Nanobody mutations against an Aspergillus cyanovirin-N domain protein

The target was a cyanovirin-N domain-containing protein from Aspergillus, possibly just one domain of the full protein. The site was a patch of beta strands and neighboring loops.

Target sequence: MAPKTLLVTLALASGALSAVTGTFARYLGGNCSVLAGTNTIVENSCFNIEGFPYTGFAGAVVSGACEDASKTPTLNLYLDPGCETNFFTSFTMGAEEQCVTEAGSVQSATLVCA

Starting nanobody: QVQLQESGGGLVQAGGSLRLSCTYSGQTSSVVGVGWFRQAPGKERETVATIIFTVSFIQYADAVKGRFTISRDNAKDTVYLEMNSLKPEDTAVYYCASAAYTGGNLAFVNWGQGTQVTVSS

Predicted complex (target, then binder):
Amino acid sequence: MAPKTLLVTLALASGALSAVTGTFARYLGGNCSVLAGTNTIVENSCFNIEGFPYTGFAGAVVSGACEDASKTPTLNLYLDPGCETNFFTSFTMGAEEQCVTEAGSVQSATLVCA
Amino acid sequence: QVQLQESGGGLVQAGGSLRLSCTYSGQTSSVVGVGWFRQAPGKERETVATIIFTVSFIQYADAVKGRFTISRDNAKDTVYLEMNSLKPEDTAVYYCASAAYTGGNLAFVNWGQGTQVTVSS
Repeated sequence: MAPKTLLVTLALASGALSAVTGTFARYLGGNCSVLAGTNTIVENSCFNIEGFPYTGFAGAVVSGACEDASKTPTLNLYLDPGCETNFFTSFTMGAEEQCVTEAGSVQSATLVCA
Repeated sequence: QVQLQESGGGLVQAGGSLRLSCTYSGQTSSVVGVGWFRQAPGKERETVATIIFTVSFIQYADAVKGRFTISRDNAKDTVYLEMNSLKPEDTAVYYCASAAYTGGNLAFVNWGQGTQVTVSS
């Protein structure tokens, strides 16, 4: 009665978690209304940017996941280059871009799992 | 390439007014904004005011808010800095710079030679 179906399941090599990769965007105008720049940002890398008087920031995850599942992709923003001094703010990143309205002369950003 | 020329500097009494002009030429289609900067003797250059044309964005340094006004005359490829209620602390060389996208990011890329503003007490 039930057809005998032999499914050959190709076992893909278990997907190794890759480092989180995301977008980092900088805006002018209210509510992130005008894009001033965007770039790719990779987990634990420091991205230095020109200190422009941005009014908003956003980020979104493109690929990868935090190795520690209890941690969340997080964007840390600094007022100095090098992602080590003069911390400004942070926000979590998801699959969709979320506008954070913070006025500041941001000079570096890093994506971390926190 | 873009060239910028400042004009309108000079000597003025405290409380007085000046209007600086920044005229840009050359490949002007790449100019998406202008910034005014100043440098006093023995001090670092600082931002005074920024205008971005494509978004009606204007921002001022705190020290000049309410006293200075930045504006654009698109027909003349000219940006103005109208300076009112001048103080001796405003004495500096004033520079304009053009903003453009480089590598997907907005940056100040070309600079003028500067114009001296001296405010006597």

Residues are numbered sequentially along each chain, with no antibody numbering scheme. All structures and effects on binding here were computed, and none was measured.

At the start, the nanobody's CDR2 laid Ile52 and Phe57 against target Leu28, and Val55 against target Val34. In CDR3, Leu106 and Phe108 met target Phe52, the backbone of Leu106 hydrogen-bonded to that of target Ala36, and Asn105 hydrogen-bonded to target Arg26. Each design was made from, and compared with, the best one so far, called the baseline. Mutations always refer to the nanobody.

1. L106V and F108E, both in CDR3, sent computed binding down, and the baseline stayed. Leu106 and Phe108 had given target Phe52 greasy neighbors, whereas the mutant could not be placed on the target with confidence. A shorter valine and a charged glutamate were plausibly poor company for an aromatic ring, though their effects could not be separated.

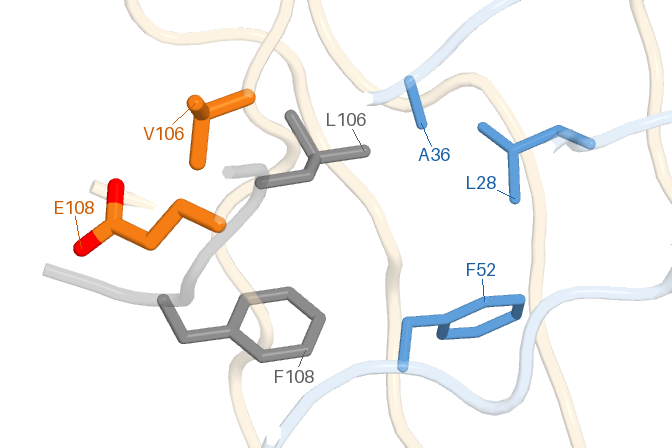
L106V and F108E near target Leu28, Ala36 and Phe52, with old side chains in gray, new ones in orange and target residues in blue. In every panel, a dashed line is a polar contact in that particular model; the text follows the consensus of the predictions, so the two can differ.

2. The CDR2 pair I52T and F57D was predicted to be harmful and was dropped. The original residues had both rested against target Leu28, and no reliable complex emerged without them. A leucine offers no partner for threonine's hydroxyl or aspartate's charge, so either could have been responsible.

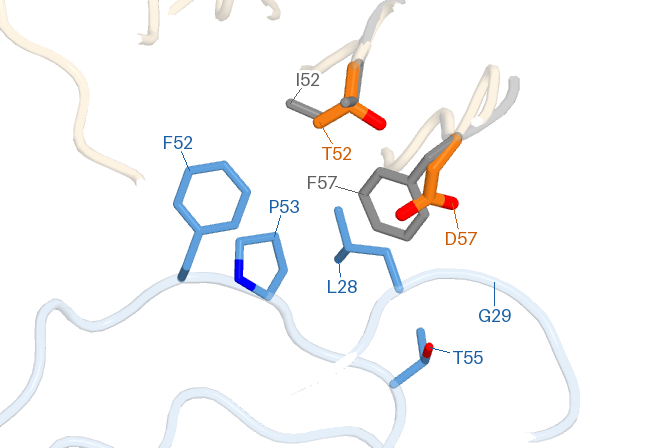
I52T and F57D laid onto the earlier design's pose, near target Leu28, Gly29, Phe52, Pro53 and Thr55.

3. With T50A in CDR2 and Y101W in CDR3, computed binding fell, so neither was kept. Nanobody Thr50 had only grazed target Phe52, and Tyr101 had brushed target Leu35 and Ala36, yet the mutant's binding mode was uncertain. Tryptophan may have been too bulky beside the strand, or alanine may have removed support, but such light contacts did not settle it.

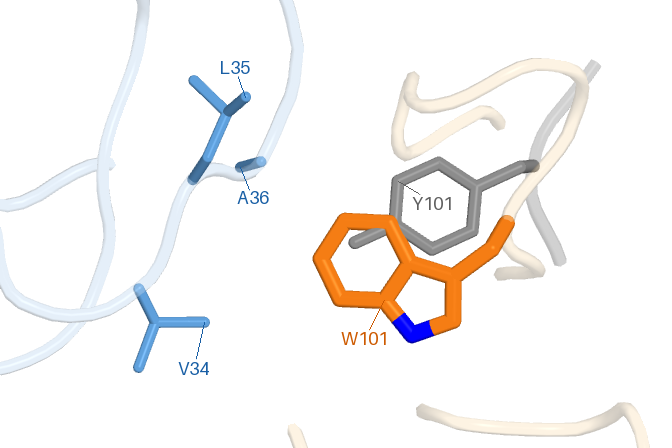
Y101W beside target Val34, Leu35 and Ala36.

4. V31I in CDR1 and A99I in CDR3 raised computed binding, and this design became the baseline. Position 31 had no stable contact with the target before or after. Ile99, however, reached target Phe52, which Ala99 had not. Extra hydrocarbon against the ring was a reasonable explanation, but an indirect effect of Ile31 was also possible.

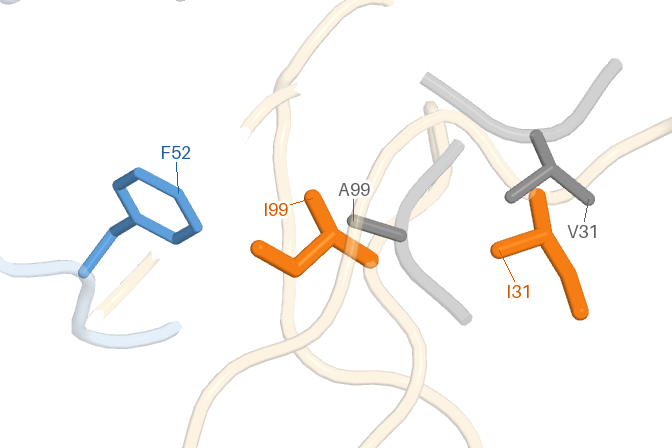
A99I and V31I, shown with target Phe52.

5. G103L in CDR3 was predicted to be harmless, with no real gain, and was not adopted. Neither glycine nor leucine engaged the target consistently, so the added hydrophobic side chain presumably had nothing to bury itself against.

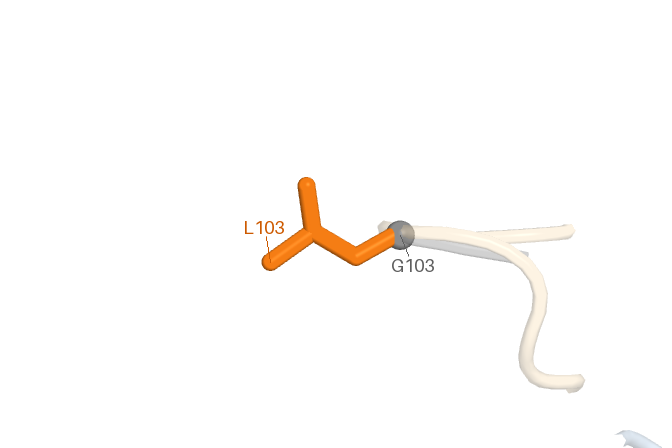
G103L, with no target residue close enough to be drawn.

6. After Q59W in CDR2, computed binding was about the same, and the baseline kept its glutamine. Gln59 had skimmed target Pro53 and Thr55, while tryptophan settled against Pro53. Aromatic rings often pair well with proline, but this closer contact brought no clear benefit.

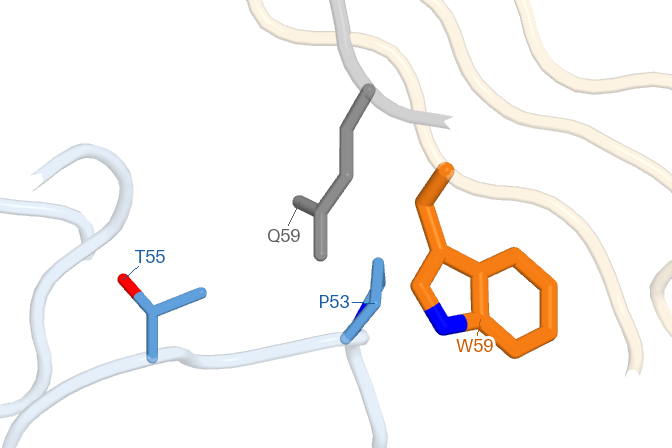
Q59W next to target Pro53 and Thr55.

7. I99A and A100S in CDR3 left computed binding essentially level and were not carried forward. Alanine at 99 now touched target Phe52 as isoleucine had, position 100 stayed clear of the target, and nanobody Tyr101 gained contact with target Ala36. A small loop adjustment may have made up for the lost bulk. This cautioned against crediting design 4 to Ile99 alone.

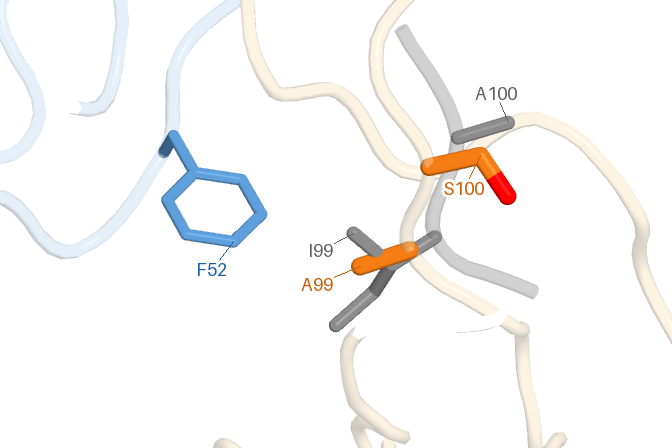
I99A and A100S, shown with target Phe52.

8. Computed binding dropped sharply with G104S and N105L in CDR3, and both were discarded. Gly104 had lain lightly along target Ala36, Gly37 and Thr38, and Asn105 had hydrogen-bonded to target Arg26. The mutant had no dependable placement. Leucine's side chain cannot form hydrogen bonds, and serine may have crowded the strand or restricted a turn that suited glycine.

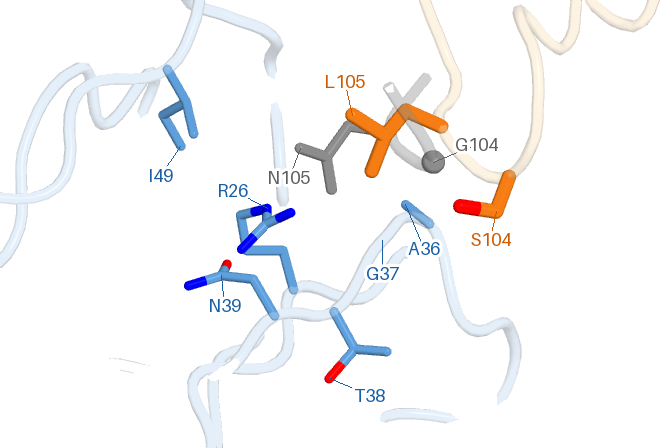
G104S and N105L near target Arg26, Ala36, Gly37, Thr38 and Asn39.

9. L106R with F108W was predicted to be very harmful, leaving the baseline unchanged. Leu106 had paired its backbone with target Ala36 and nestled against Ala36 and Phe52, while Phe108 had covered target Phe52 and Pro53. No convincing complex was found for the mutant. Charge at a nonpolar spot, an oversized ring, or both could have spoiled the fit.

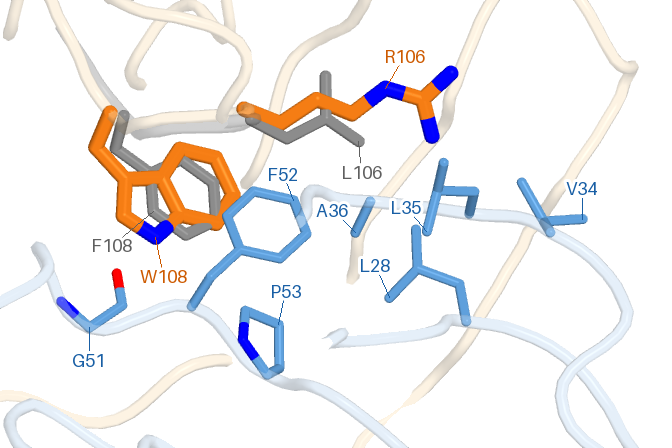
L106R and F108W laid onto the earlier design's pose, near target Leu28, Ala36, Phe52 and Pro53.

10. F57Y in CDR2 made little difference to computed binding and was set aside. Tyrosine lay against target Leu28 and Gly29 just as phenylalanine had. The added hydroxyl apparently found room without contributing anything useful.

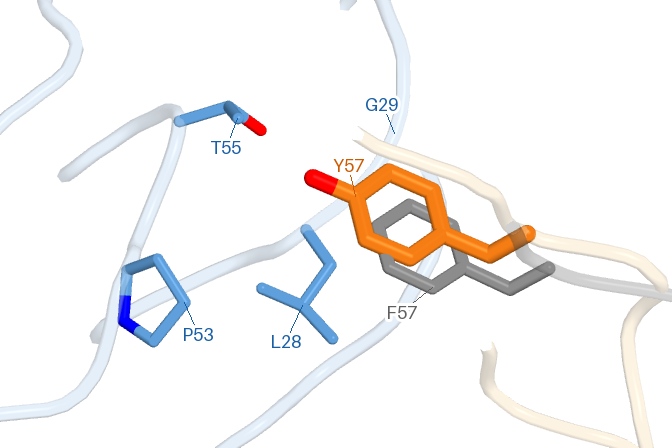
F57Y beside target Leu28, Gly29, Pro53 and Thr55.

11. F57R took computed binding far down and was not retained. The phenylalanine had sat against target Leu28 and Gly29, and with arginine the nanobody's position became uncertain. Since this was a single mutation, the loss belonged to position 57. The likely cause was a long, charged side chain on a surface that could not compensate its charge.

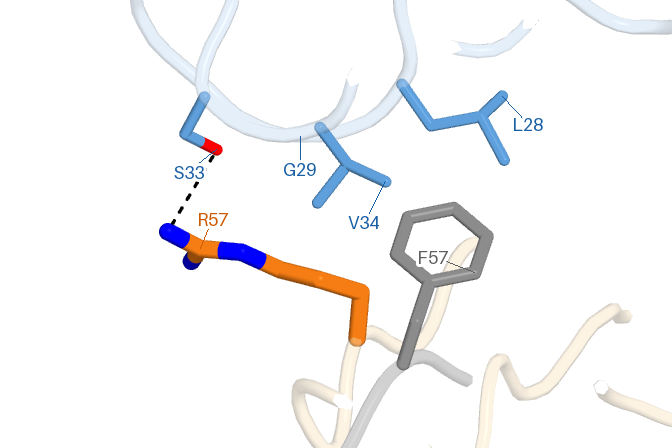
F57R near target Leu28, Gly29, Ser33 and Val34.

12. A107V in CDR3 was predicted to be helpful and joined the baseline. Ala107 had only just reached target Glu50 and Phe52, whereas valine made firm contact with Glu50, perhaps along the nonpolar stem of its side chain. Elsewhere, nanobody Thr47 came against target Pro53, and Gln59 hydrogen-bonded to that proline's backbone. The slightly larger residue seemed to seat the nanobody better on this target loop.

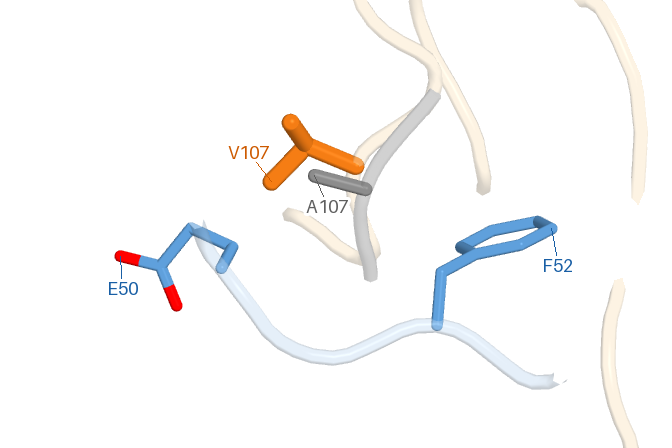
A107V with target Glu50 and Phe52.

13. With F108Y in CDR3, computed binding fell steeply, so the baseline kept phenylalanine. Phe108 had contacted target Phe52 and Pro53, but tyrosine held only Phe52. The contact from nanobody Thr47 and the hydrogen bond from Gln59 to Pro53 also disappeared. In these surroundings, making room for the hydroxyl probably shifted the nanobody away from the proline.

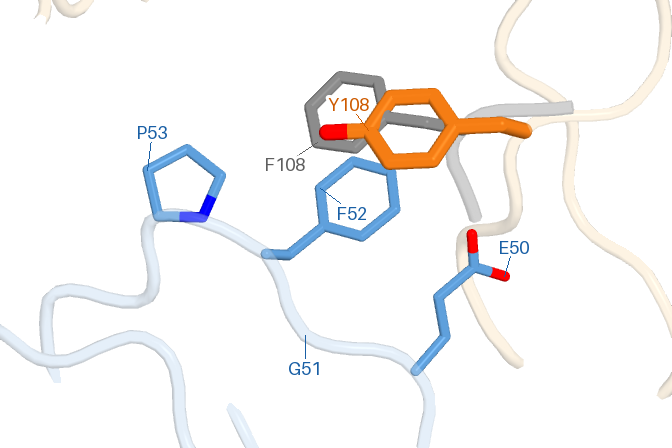
F108Y near target Glu50, Gly51, Phe52 and Pro53.

14. I52V in CDR2 and L106I in CDR3 were together predicted to be severely harmful and were dropped. Nanobody Ile52 had touched target Leu28, and Leu106 had fitted against target Ala36 and Phe52, but the mutant gave no trustworthy arrangement. Both swaps preserved hydrophobicity, which pointed to shape. Valine has less reach, and isoleucine branches closer to the backbone, here right beside the hydrogen bond to Ala36. Neither was tested alone.

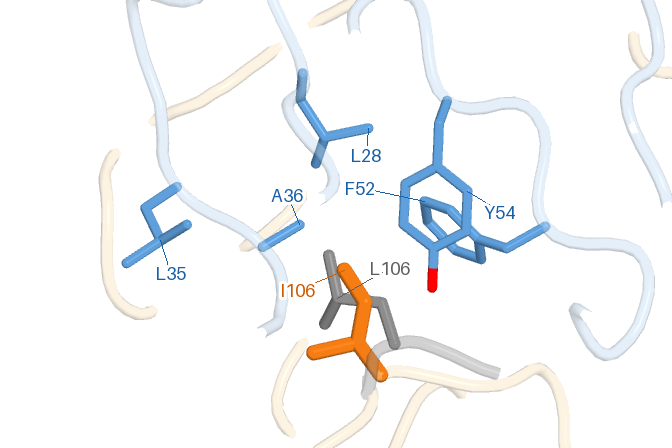
L106I among target Leu28, Leu35, Ala36, Phe52 and Tyr54.

15. A large fall in computed binding followed I52K and F57M in CDR2, and the baseline stood. The old residues had covered target Leu28, with Phe57 also reaching Gly29, while the mutant could not be positioned reliably. Lysine's charge beside a leucine was the more obvious suspect, although flexible methionine could also have contributed.

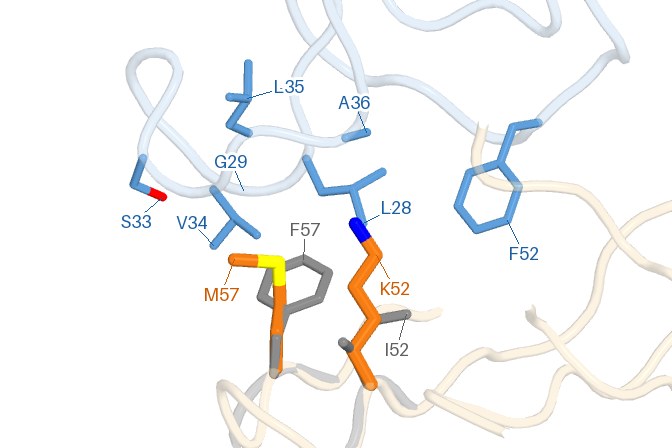
I52K and F57M laid onto the earlier design's pose, near target Leu28, Gly29, Val34 and Phe52.

16. I99M in CDR3 lowered computed binding and was not kept. Isoleucine had met target Phe52, but methionine went to target Leu28. Nanobody Phe57 left Leu28 for target Gly30 and Thr55, and Gln59 lost its hydrogen bond to the backbone of target Pro53. Tyr101 gained one to the backbone of target Leu35. The longer side chain seemed to displace Phe57, rearranging the interface at a net cost.

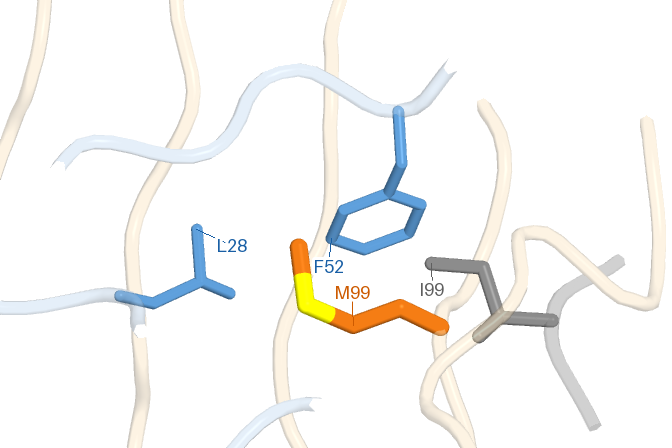
I99M with target Leu28 and Phe52.

17. F57G in CDR2 with F108Y in CDR3 sent computed binding up, making this the new baseline. Glycine gave up the contacts with target Leu28 and Gly29 and only brushed Pro53. Tyr108 lay against target Glu50 and Phe52, where phenylalanine had met Phe52 and Pro53. Nanobody Val55 took over Leu28, while Ile52 and Gln59 moved against Pro53. Lost were the Thr47 contact with Pro53, the Gln59 hydrogen bond to its backbone, and the Asn105 hydrogen bond to target Arg26. F108Y alone had been very harmful in design 13, so removing the ring at 57 probably allowed a repositioning that suited tyrosine. F57G was never tested by itself.

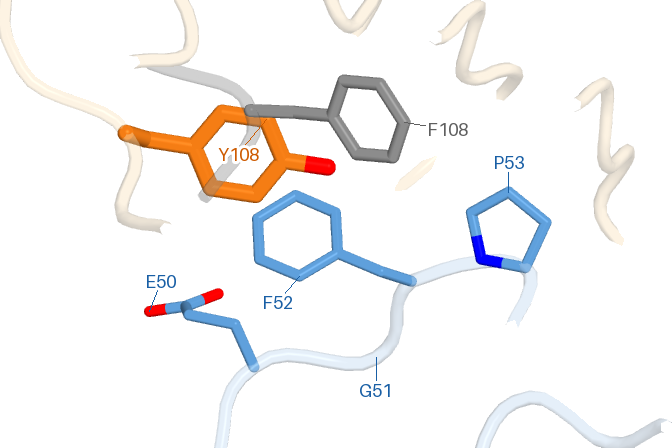
F108Y beside target Glu50, Gly51, Phe52 and Pro53.

Design 17 was the best overall, carrying V31I, F57G, A99I, A107V and F108Y. Its computed binding was far above that of the starting nanobody, and its interface was predicted with confidence.

Final nanobody: QVQLQESGGGLVQAGGSLRLSCTYSGQTSSIVGVGWFRQAPGKERETVATIIFTVSGIQYADAVKGRFTISRDNAKDTVYLEMNSLKPEDTAVYYCASIAYTGGNLVYVNWGQGTQVTVSS

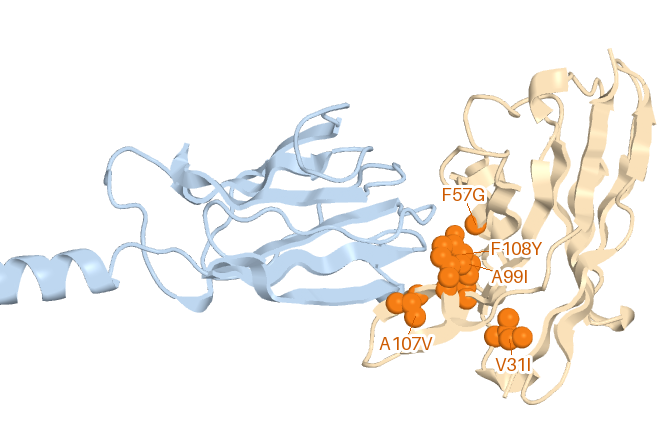
The whole final complex, with the target in pale blue, the nanobody in pale orange and side chains that differ from the start as orange spheres.

For this target, the predictions favored a closely fitted nonpolar surface around its Phe52, supplied by the nanobody's Leu106, Ile99 and an aromatic ring at 108. Position 99 tolerated alanine, alongside A100S, but did worse with methionine. Valine beat alanine at 107, and tyrosine at 108 paid off only with glycine at 57. In the final CDR2, compact hydrophobic residues did the covering, with Val55 on target Leu28, Gly29 and Val34, and Ile52 on target Pro53.

The favored polar contacts mostly involved the target's backbone. Nanobody Leu106 paired with Ala36 through its own backbone, Tyr101 hydrogen-bonded to Leu35, and Asn105 to Thr38 while lying against Gly37. Nanobody Gln59 rested against target Phe52 and Pro53 and hydrogen-bonded to the Gly51 backbone and to Ser105.

The predictions argued against charged residues facing target Leu28 or Phe52, most directly arginine at nanobody position 57. Every design that replaced nanobody Ile52, Leu106, Tyr101 or the Gly104 and Asn105 pair also fared worse, although those mutations always came two at a time. Extra bulk at 59 or 103 offered no predicted gain.